The binder, a helical minibinder of 63 residues, covers a sheet of strands and its flanking loops on the tail terminator from Rhodococcus. This surface mixes aliphatic and aromatic side chains with acidic and basic ones. All the structures and binding effects described here are computed predictions, and none has been measured.

Target sequence: MGADMVNLTTLRTEVKDELEAAGIPTAGWADNRLPAPPCAIVSLAEPYLSPATEGSGSLECRFVAHLAVEVVAGRGPDEQVAAELDWLIRTAVLALLTGEYTGRVPGDGVPQLVDVRPYVAETPEESMTVGAYVSVNFPINMKES

Starting binder: MTIEELLDKIASEAVEKGKNIGESKTMARRRFREIMGKLLSEEDFREKVAELQGYVVDKYLRQ

Predicted complex (target, then binder):
């Protein structure tokens, strides 16, 4: 029925809530303000939604939602920032992979980590933002025909 | 222009035009794909996108 149908906005909100419950202040996709680091941002990957691939054609409403969670440790190349990044990556990955999400496909519907890509962004103003781009795939069922 | 200058420019334009951080990140990624998508392997593209997203975030942190 419609109560458990996939709502991509709901998924993004649930992801944000899981990260917040894990202790990471998190901005959603539509926010225009960030919490102070250490923090996270729930973003959309591209493609955002795709059909389930190989071996998943048995259910015509099976899809994969692709989200990117960017974790931001802080600024400056020092040991404190490195430790914050390590904590953020571990905490975010665990929260994302173990969270409860509406519209999951039972049995096959666990989130899957694609990869974690750390970065350092240098700015003209001297600071270096340190973070990581965490890509996770969420199998979902958009059942209604 | 260096790669860093390109990322910074793309991020700046995306932050200026985007209504929120998500739109800014999406605009930046798509602009980078237009410029570099056929020049980079999938792995290199993903690596640079992660770096690009960091530039977007940095600009939001600065206000």

Each mutant is compared with the parent sequence, meaning the best design up to that point. Edits always refer to the binder.

## K25F

Lys25 lies in the binder's second helix and has no contacts we can assign, because the starting design has no reliable pose. The K25F mutant is predicted to engage the target more strongly than the start does, and it becomes the parent sequence. A defined complex appears, with Phe25 resting against the target's Ser43. A small residue on a strand leaves room above it, and the ring probably fills that space better than a flexible, charged lysine.

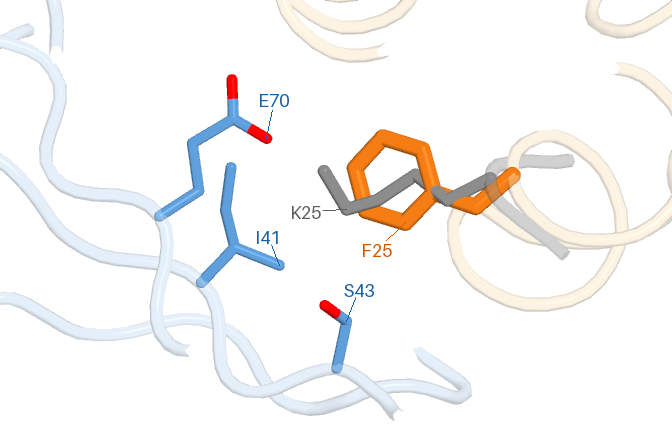
K25F beside the target's Ile41, Ser43 and Glu70, with the old side chain gray, the new one orange and target residues blue. Each close-up shows one of several predicted models, with close polar atoms joined by dashes; the text follows the consensus of the predictions, so the two can differ.

## Q53K

Gln53, in the third helix, hydrogen bonds to the target's Glu70 and lies against its Tyr133. Q53K greatly weakens predicted binding and is dropped. The model can no longer place the binder with confidence. Lysine might seem a natural partner for Glu70, but burying its charge beside the tyrosine may cost more than the pairing returns.

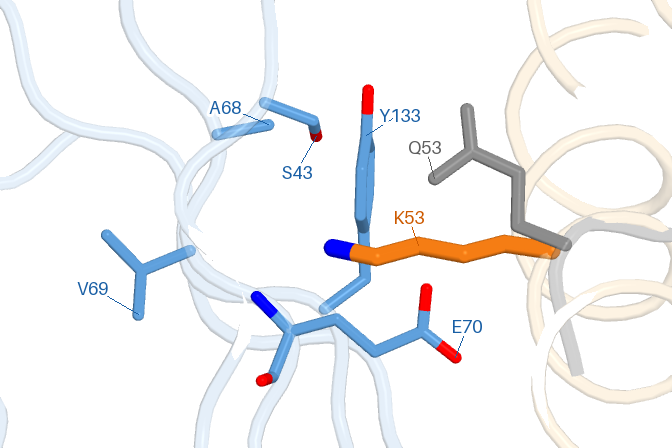
Q53K laid onto the parent's pose, near the target's Ser43, Glu70 and Tyr133.

## D8Y/N20F

Asp8, in the first helix, only grazes the target's Thr123, while Asn20, in the following loop, touches its Ala30. The double mutant is predicted to bind more tightly than the parent sequence, and both edits are kept. Tyr8 lies along the target's Thr123 and Pro124 and hydrogen bonds to Glu125, and Phe20 covers Trp29 as well as Ala30. The binder's Arg46 and Asp58 also pick up packing, though its Arg33 loses a salt bridge. Each ring plausibly buries more loop surface, but their contributions cannot be separated.

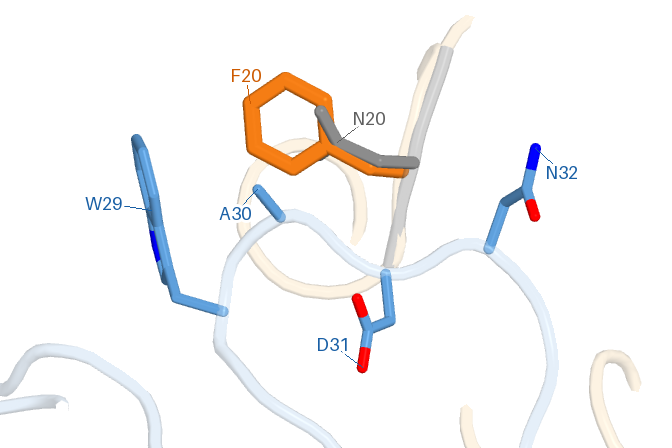
N20F beside the target's Trp29, Ala30, Asp31 and Asn32.

## L61T

Leu61, near the end of the third helix, nestles against the target's Leu34 and Pro37. The predicted affinity of L61T trails far behind that of the parent sequence, so leucine stays. Thr61 just brushes the target's Leu34 and Arg75, and the binder's Asp58 slips off Thr123. Threonine is probably too short and polar for this hydrophobic patch, and it is also a poorer helix former.

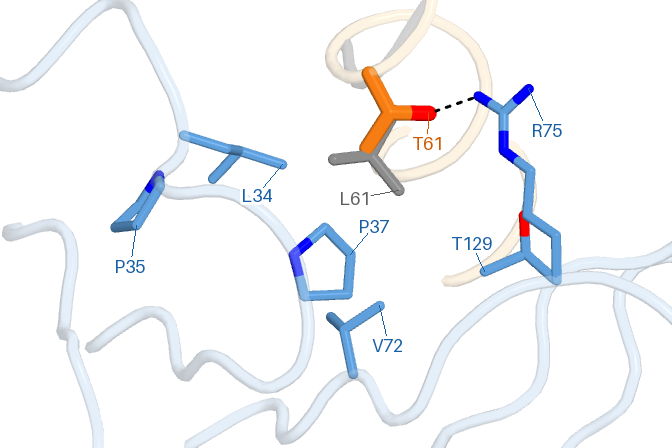
L61T among the target's Leu34, Pro35, Pro37 and Arg75.

## Q53L

In the current parent sequence, Gln53 rests against the target's Glu70 and Tyr133. Predicted binding for Q53L is far weaker, and the edit is discarded. No dependable pose remains. Leucine could suit the tyrosine but offers nothing to the carboxylate. Taken with the lysine mutant, this suggests a preference for a polar, uncharged side chain.

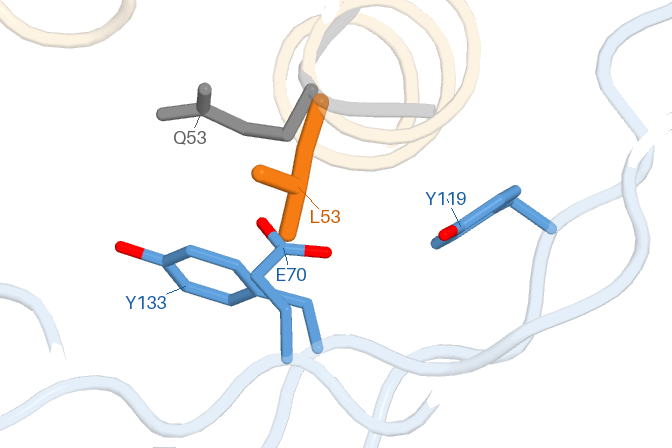
Q53L laid onto the parent's pose, near the target's Glu70, Tyr119 and Tyr133.

## E43W/V57M

Both positions are in the third helix, where Glu43 forms a salt bridge with the target's Arg117 and Val57 touches its Val72. The computed result is a large loss of binding, and neither edit is kept. Trp43 hardly reaches Arg117. Met57 spreads across the target's Leu34, Ile41, Glu70 and Val72, and the binder's Ile21 gains contacts from Asp31 to Arg33 of the target. More contact is evidently no guarantee: the lost salt bridge, crowding by methionine, or both could be responsible.

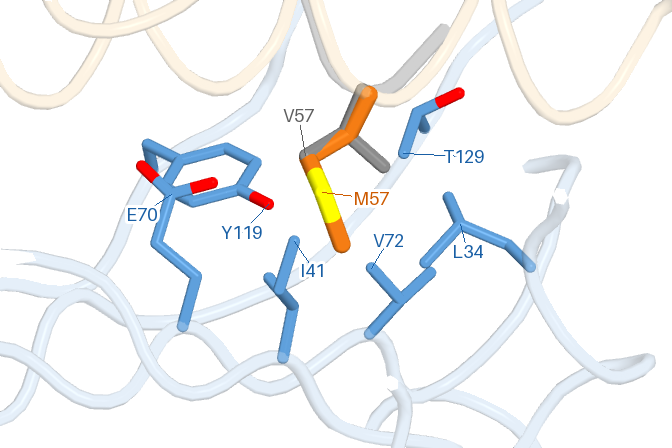
V57M among the target's Leu34, Ile41, Glu70 and Val72.

## Y8D/R29I

Tyr8 holds the target's loop from Thr123 to Glu125, and Arg29, in the second helix, packs against the target's Glu46 and pairs with its charge. This mutant is predicted to engage the target far less strongly than the parent sequence, which stands. Neither new residue keeps a steady contact. The binder's Ile21 shifts from Ile41 toward Asp31 and Asn32, and its Asp58 loses touch with Thr123 and Ser127. Giving up an aromatic contact and an ion pair together probably explains the loss, in unknown proportions.

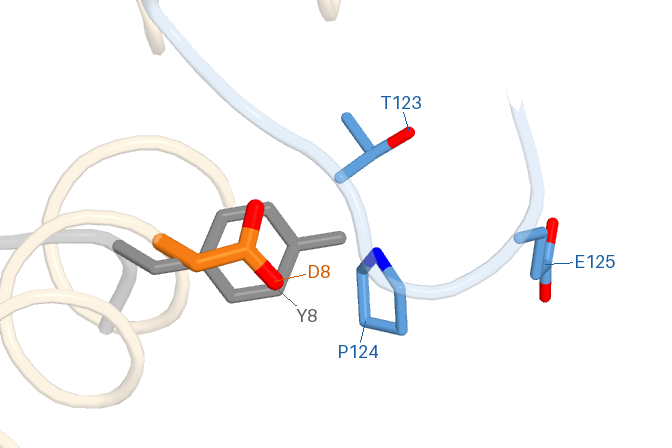
Y8D beside the target's Thr123, Pro124 and Glu125.

## D58K

Asp58, in the third helix, pairs with the target's Arg75, hydrogen bonds to Ser127 and Thr129, and packs against Thr123 and Thr129. D58K sharply weakens modelled binding and is rejected. Lys58 nonetheless finds a salt bridge with the target's Glu126 and hydrogen bonds to Thr129 and the Ser127 backbone. These contacts do not explain the loss, though a positive charge near the target's Arg75 may be unwelcome.

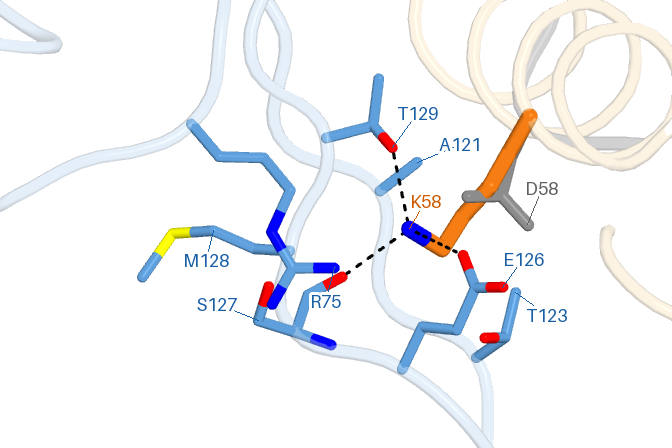
D58K among the target's Arg75, Thr123, Glu126, Ser127 and Thr129.

## E47I

Glu47, in the third helix, makes only glancing contact with the target's Arg117. The E47I mutant is expected to be a looser binder than the parent sequence and is set aside. Ile47 is just as marginal, so the contacts say little. Isoleucine may simply be a poor fit for a polar edge beside an arginine.

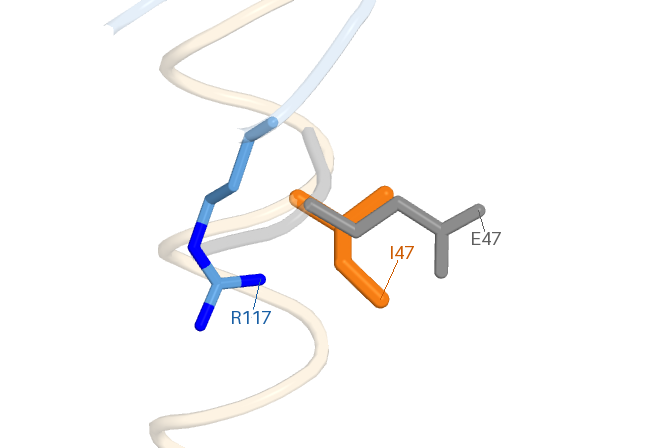
E47I beside the target's Arg117.

## E47N

The same Glu47, at the fringe of the target's Arg117, now becomes asparagine. The predicted affinity exceeds that of the parent sequence, and E47N is carried forward. Asn47 hydrogen bonds to Arg117, which neither glutamate nor isoleucine does. The shorter amide seems to put an acceptor in the right place, and that may matter more here than opposite charge.

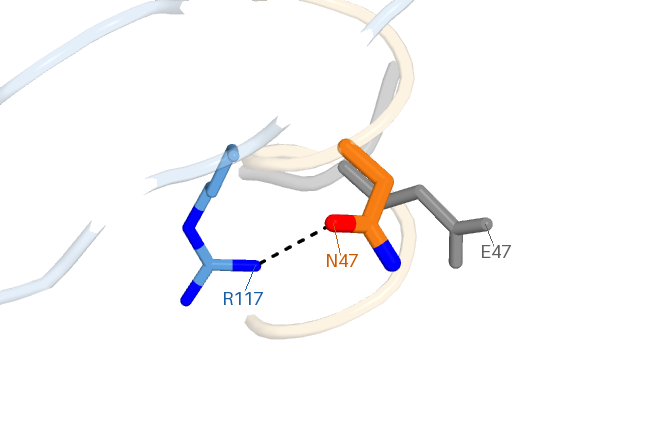
E47N beside the target's Arg117.

## I21S/V57M

Ile21, at the start of the second helix, packs against the target's Leu34 and Ile41 and makes a main-chain hydrogen bond with Asp31. Val57 sits on the target's Val72. Modelled binding is much weaker than for the parent sequence, and both edits are dropped. The binder has no well-defined position. Serine could keep the backbone bond but would give up hydrophobic packing. Met57 has now appeared in two poor mutants, although never alone, so the blame remains uncertain.

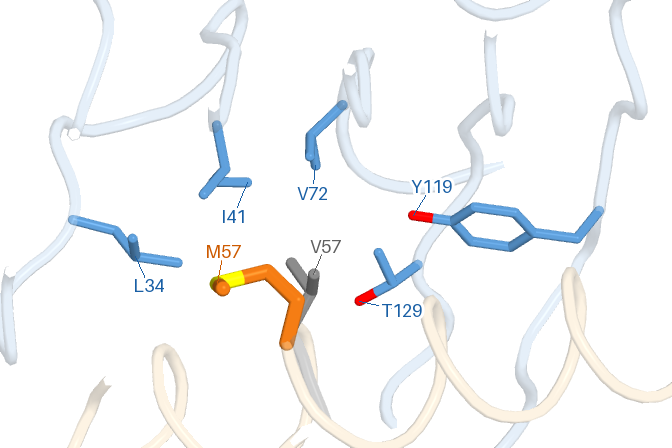
V57M laid onto the parent's pose, near the target's Leu34, Ile41 and Val72.

## Q53H/V57I

Gln53 by now only skims the target's Glu70, and Val57, one turn along, still touches Val72. The prediction is a gain in binding, and this mutant becomes the parent sequence. His53 hydrogen bonds to Glu70 and packs against both it and Tyr133, while Ile57 reaches Ile41, Glu70 and Val72. The binder's Asp58 adds packing on Thr129, and its Ile21 leaves Ile41. Histidine offers a donor on a flat ring, and isoleucine adds modest bulk while keeping valine's branching. Either or both could supply the gain.

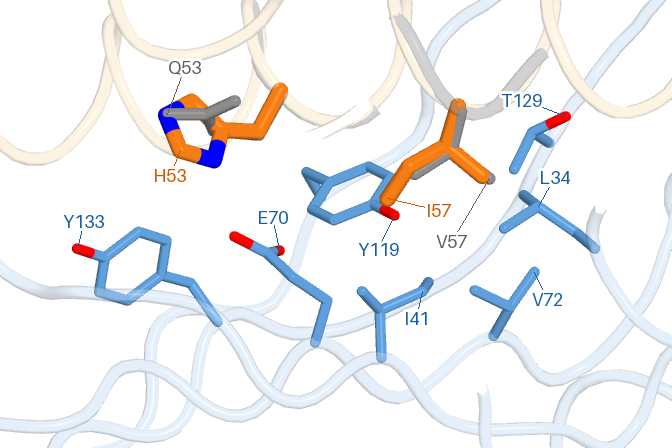
Q53H/V57I among the target's Ile41, Glu70, Val72 and Tyr133.

## R46K

Arg46, in the third helix, lies against the target's Arg117 despite their like charges. R46K is predicted to engage the target about as strongly as the parent sequence, so arginine stays. Lys46 keeps both the packing and the close positive charge, which suggests that the guanidinium group does nothing special.

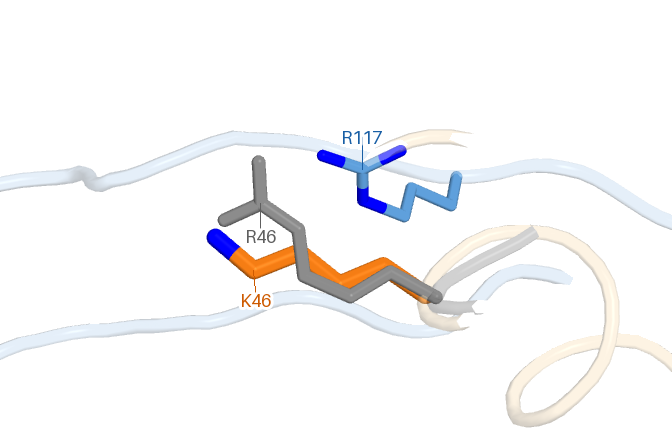
R46K beside the target's Arg117.

## D58Q

Asp58 currently pairs with the target's Arg75, hydrogen bonds to Ser127 and Thr129, and packs against the latter. D58Q leaves predicted binding essentially unchanged and is not adopted. Gln58 gives up the salt bridge but hydrogen bonds to Thr129 and the backbones of Ala121 and Ser127, and touches Glu126. The binder's Arg62 switches from Glu125 to Glu126, while its Tyr8 loses Pro124 and Glu125. The gains and losses may roughly cancel.

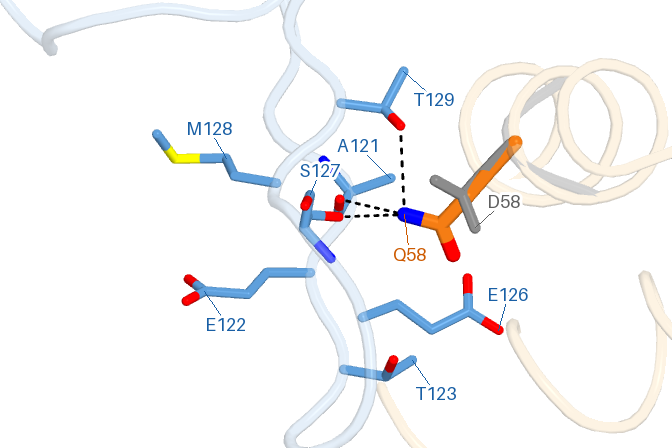
D58Q among the target's Ala121, Glu126, Ser127 and Thr129.

## R46K/D58S

These edits replace Arg46, which lies on the target's Arg117, and Asp58, which links its Arg75, Ser127 and Thr129. Predicted binding is about on par with that of the parent sequence, which is retained. Lys46 behaves as before. Ser58 makes only faint contact with the target's Arg75, Thr123 and Thr129, and the binder's Arg62 loses its salt bridge to Glu125. The aspartate's polar network thus appears dispensable, so the earlier D58K penalty more likely reflects lysine's charge or length.

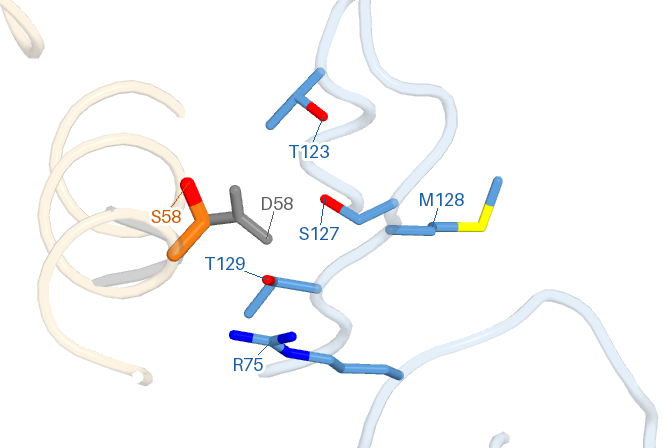
D58S near the target's Arg75, Thr123, Ser127 and Thr129.

## R46F

Arg46, alongside the target's Arg117, now becomes aromatic. The computed affinity roughly equals that of the parent sequence, and the edit is not kept. Phe46 preserves the packing and removes the like charge, to no evident benefit. Since arginine, lysine and phenylalanine all serve, the repulsion is probably minor.

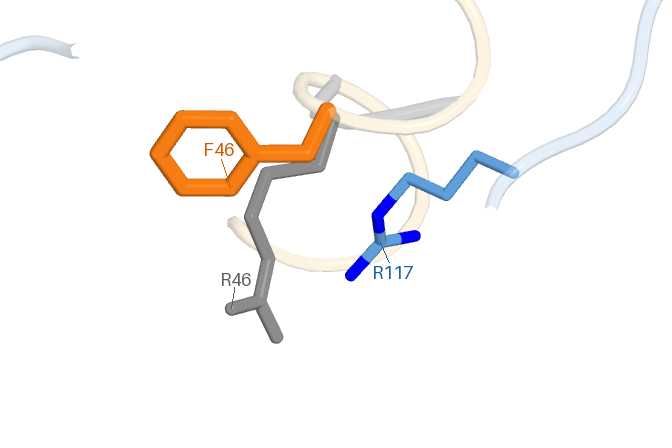
R46F beside the target's Arg117.

## A50Q

Ala50, midway along the third helix, sits against the target's Tyr133. Predicted binding for A50Q is far below that of the parent sequence, so alanine remains. Gln50 touches Arg117 as well as Tyr133, and the binder's Tyr8 and Ile21 gain some packing. However, its Arg33 and Glu43 lose their salt bridges to the target's Glu46 and Arg117, and its Asp58 loses packing on Thr129. The longer side chain probably acts as a wedge, shifting the binder on the sheet.

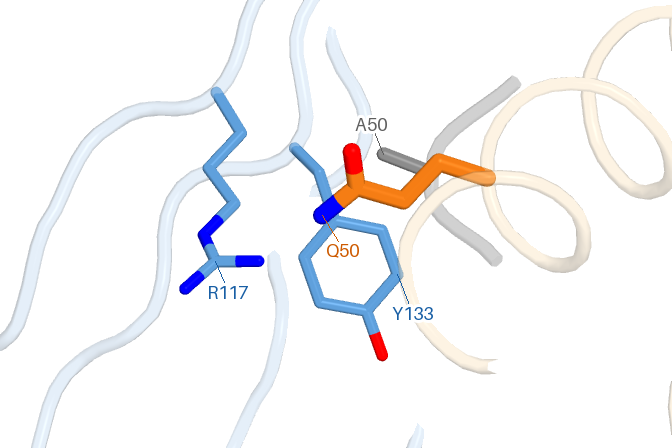
A50Q beside the target's Arg117 and Tyr133.

## K19D/T26L

Lys19, in the loop before the second helix, grazes the target's Asn32, and Thr26, within that helix, has no persistent target contact. The modelled result is a large loss of binding, and neither edit is kept. No trustworthy pose survives, which such sparse contacts do not explain. Asp19 might be repelled by the target's Asp31, or Leu26 might disturb the helix's seating, but both ideas are guesses.

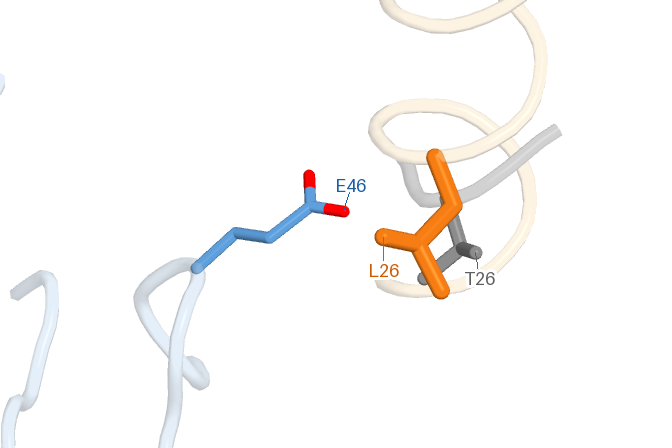
T26L laid onto the parent's pose, near the target's Glu46.

## What the target wants

The best design overall is the Q53H/V57I mutant, which also carries D8Y, N20F, K25F and E47N. It has a confidently modelled interface and is predicted to bind far better than the start.

Final binder: MTIEELLYKIASEAVEKGKFIGESFTMARRRFREIMGKLLSEEDFRNKVAELHGYVIDKYLRQ

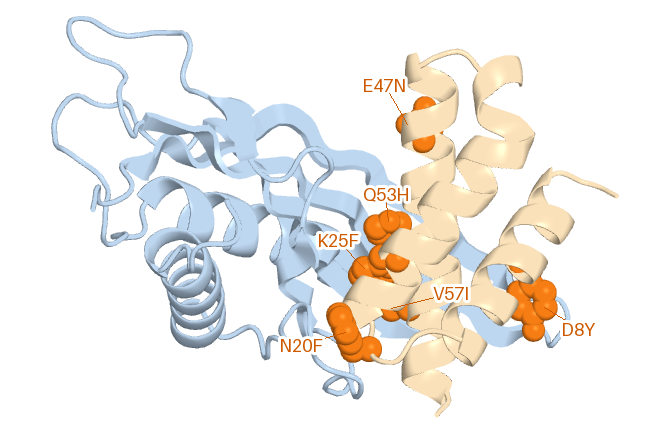
The final complex, with the target pale blue, the binder pale orange and side chains that differ from the start as orange spheres.

On the target's sheet, the predictions favor close, well-sized packing. The binder supplies Phe25 over Ser43 and Glu70, a small Ala50 against Tyr133, and a branched Ile57 on Ile41, Glu70 and Val72. Its position 53 seems to need a polar, largely uncharged hydrogen-bond donor facing Glu70, such as histidine or glutamine.

Around the sheet, the predictions favor aromatic and aliphatic side chains. The binder's Phe20 covers the target's Trp29 and Ala30, and its Ile21, Tyr60 and Leu61 gather around Leu34, with the backbones of Ile21 and Gly22 bonding to the same target loop. The binder's Tyr8 and Tyr55 hold the stretch from Ala121 to Glu125. At the polar edges, its Arg29 and Arg33 pair with the target's Glu46, and its Glu43 and Asn47 meet Arg117. Several of these residues were changed only in pairs or not at all, so their individual worth is less certain.

Binder position 46 tolerates basic or aromatic side chains, and position 58 accepts aspartate, glutamine or serine. The predictions argue against lysine at 53 or 58, leucine at 53, isoleucine at 47, a longer residue such as glutamine at 50, and a short polar one such as threonine at 61. With less certainty, they also disfavor methionine at 57.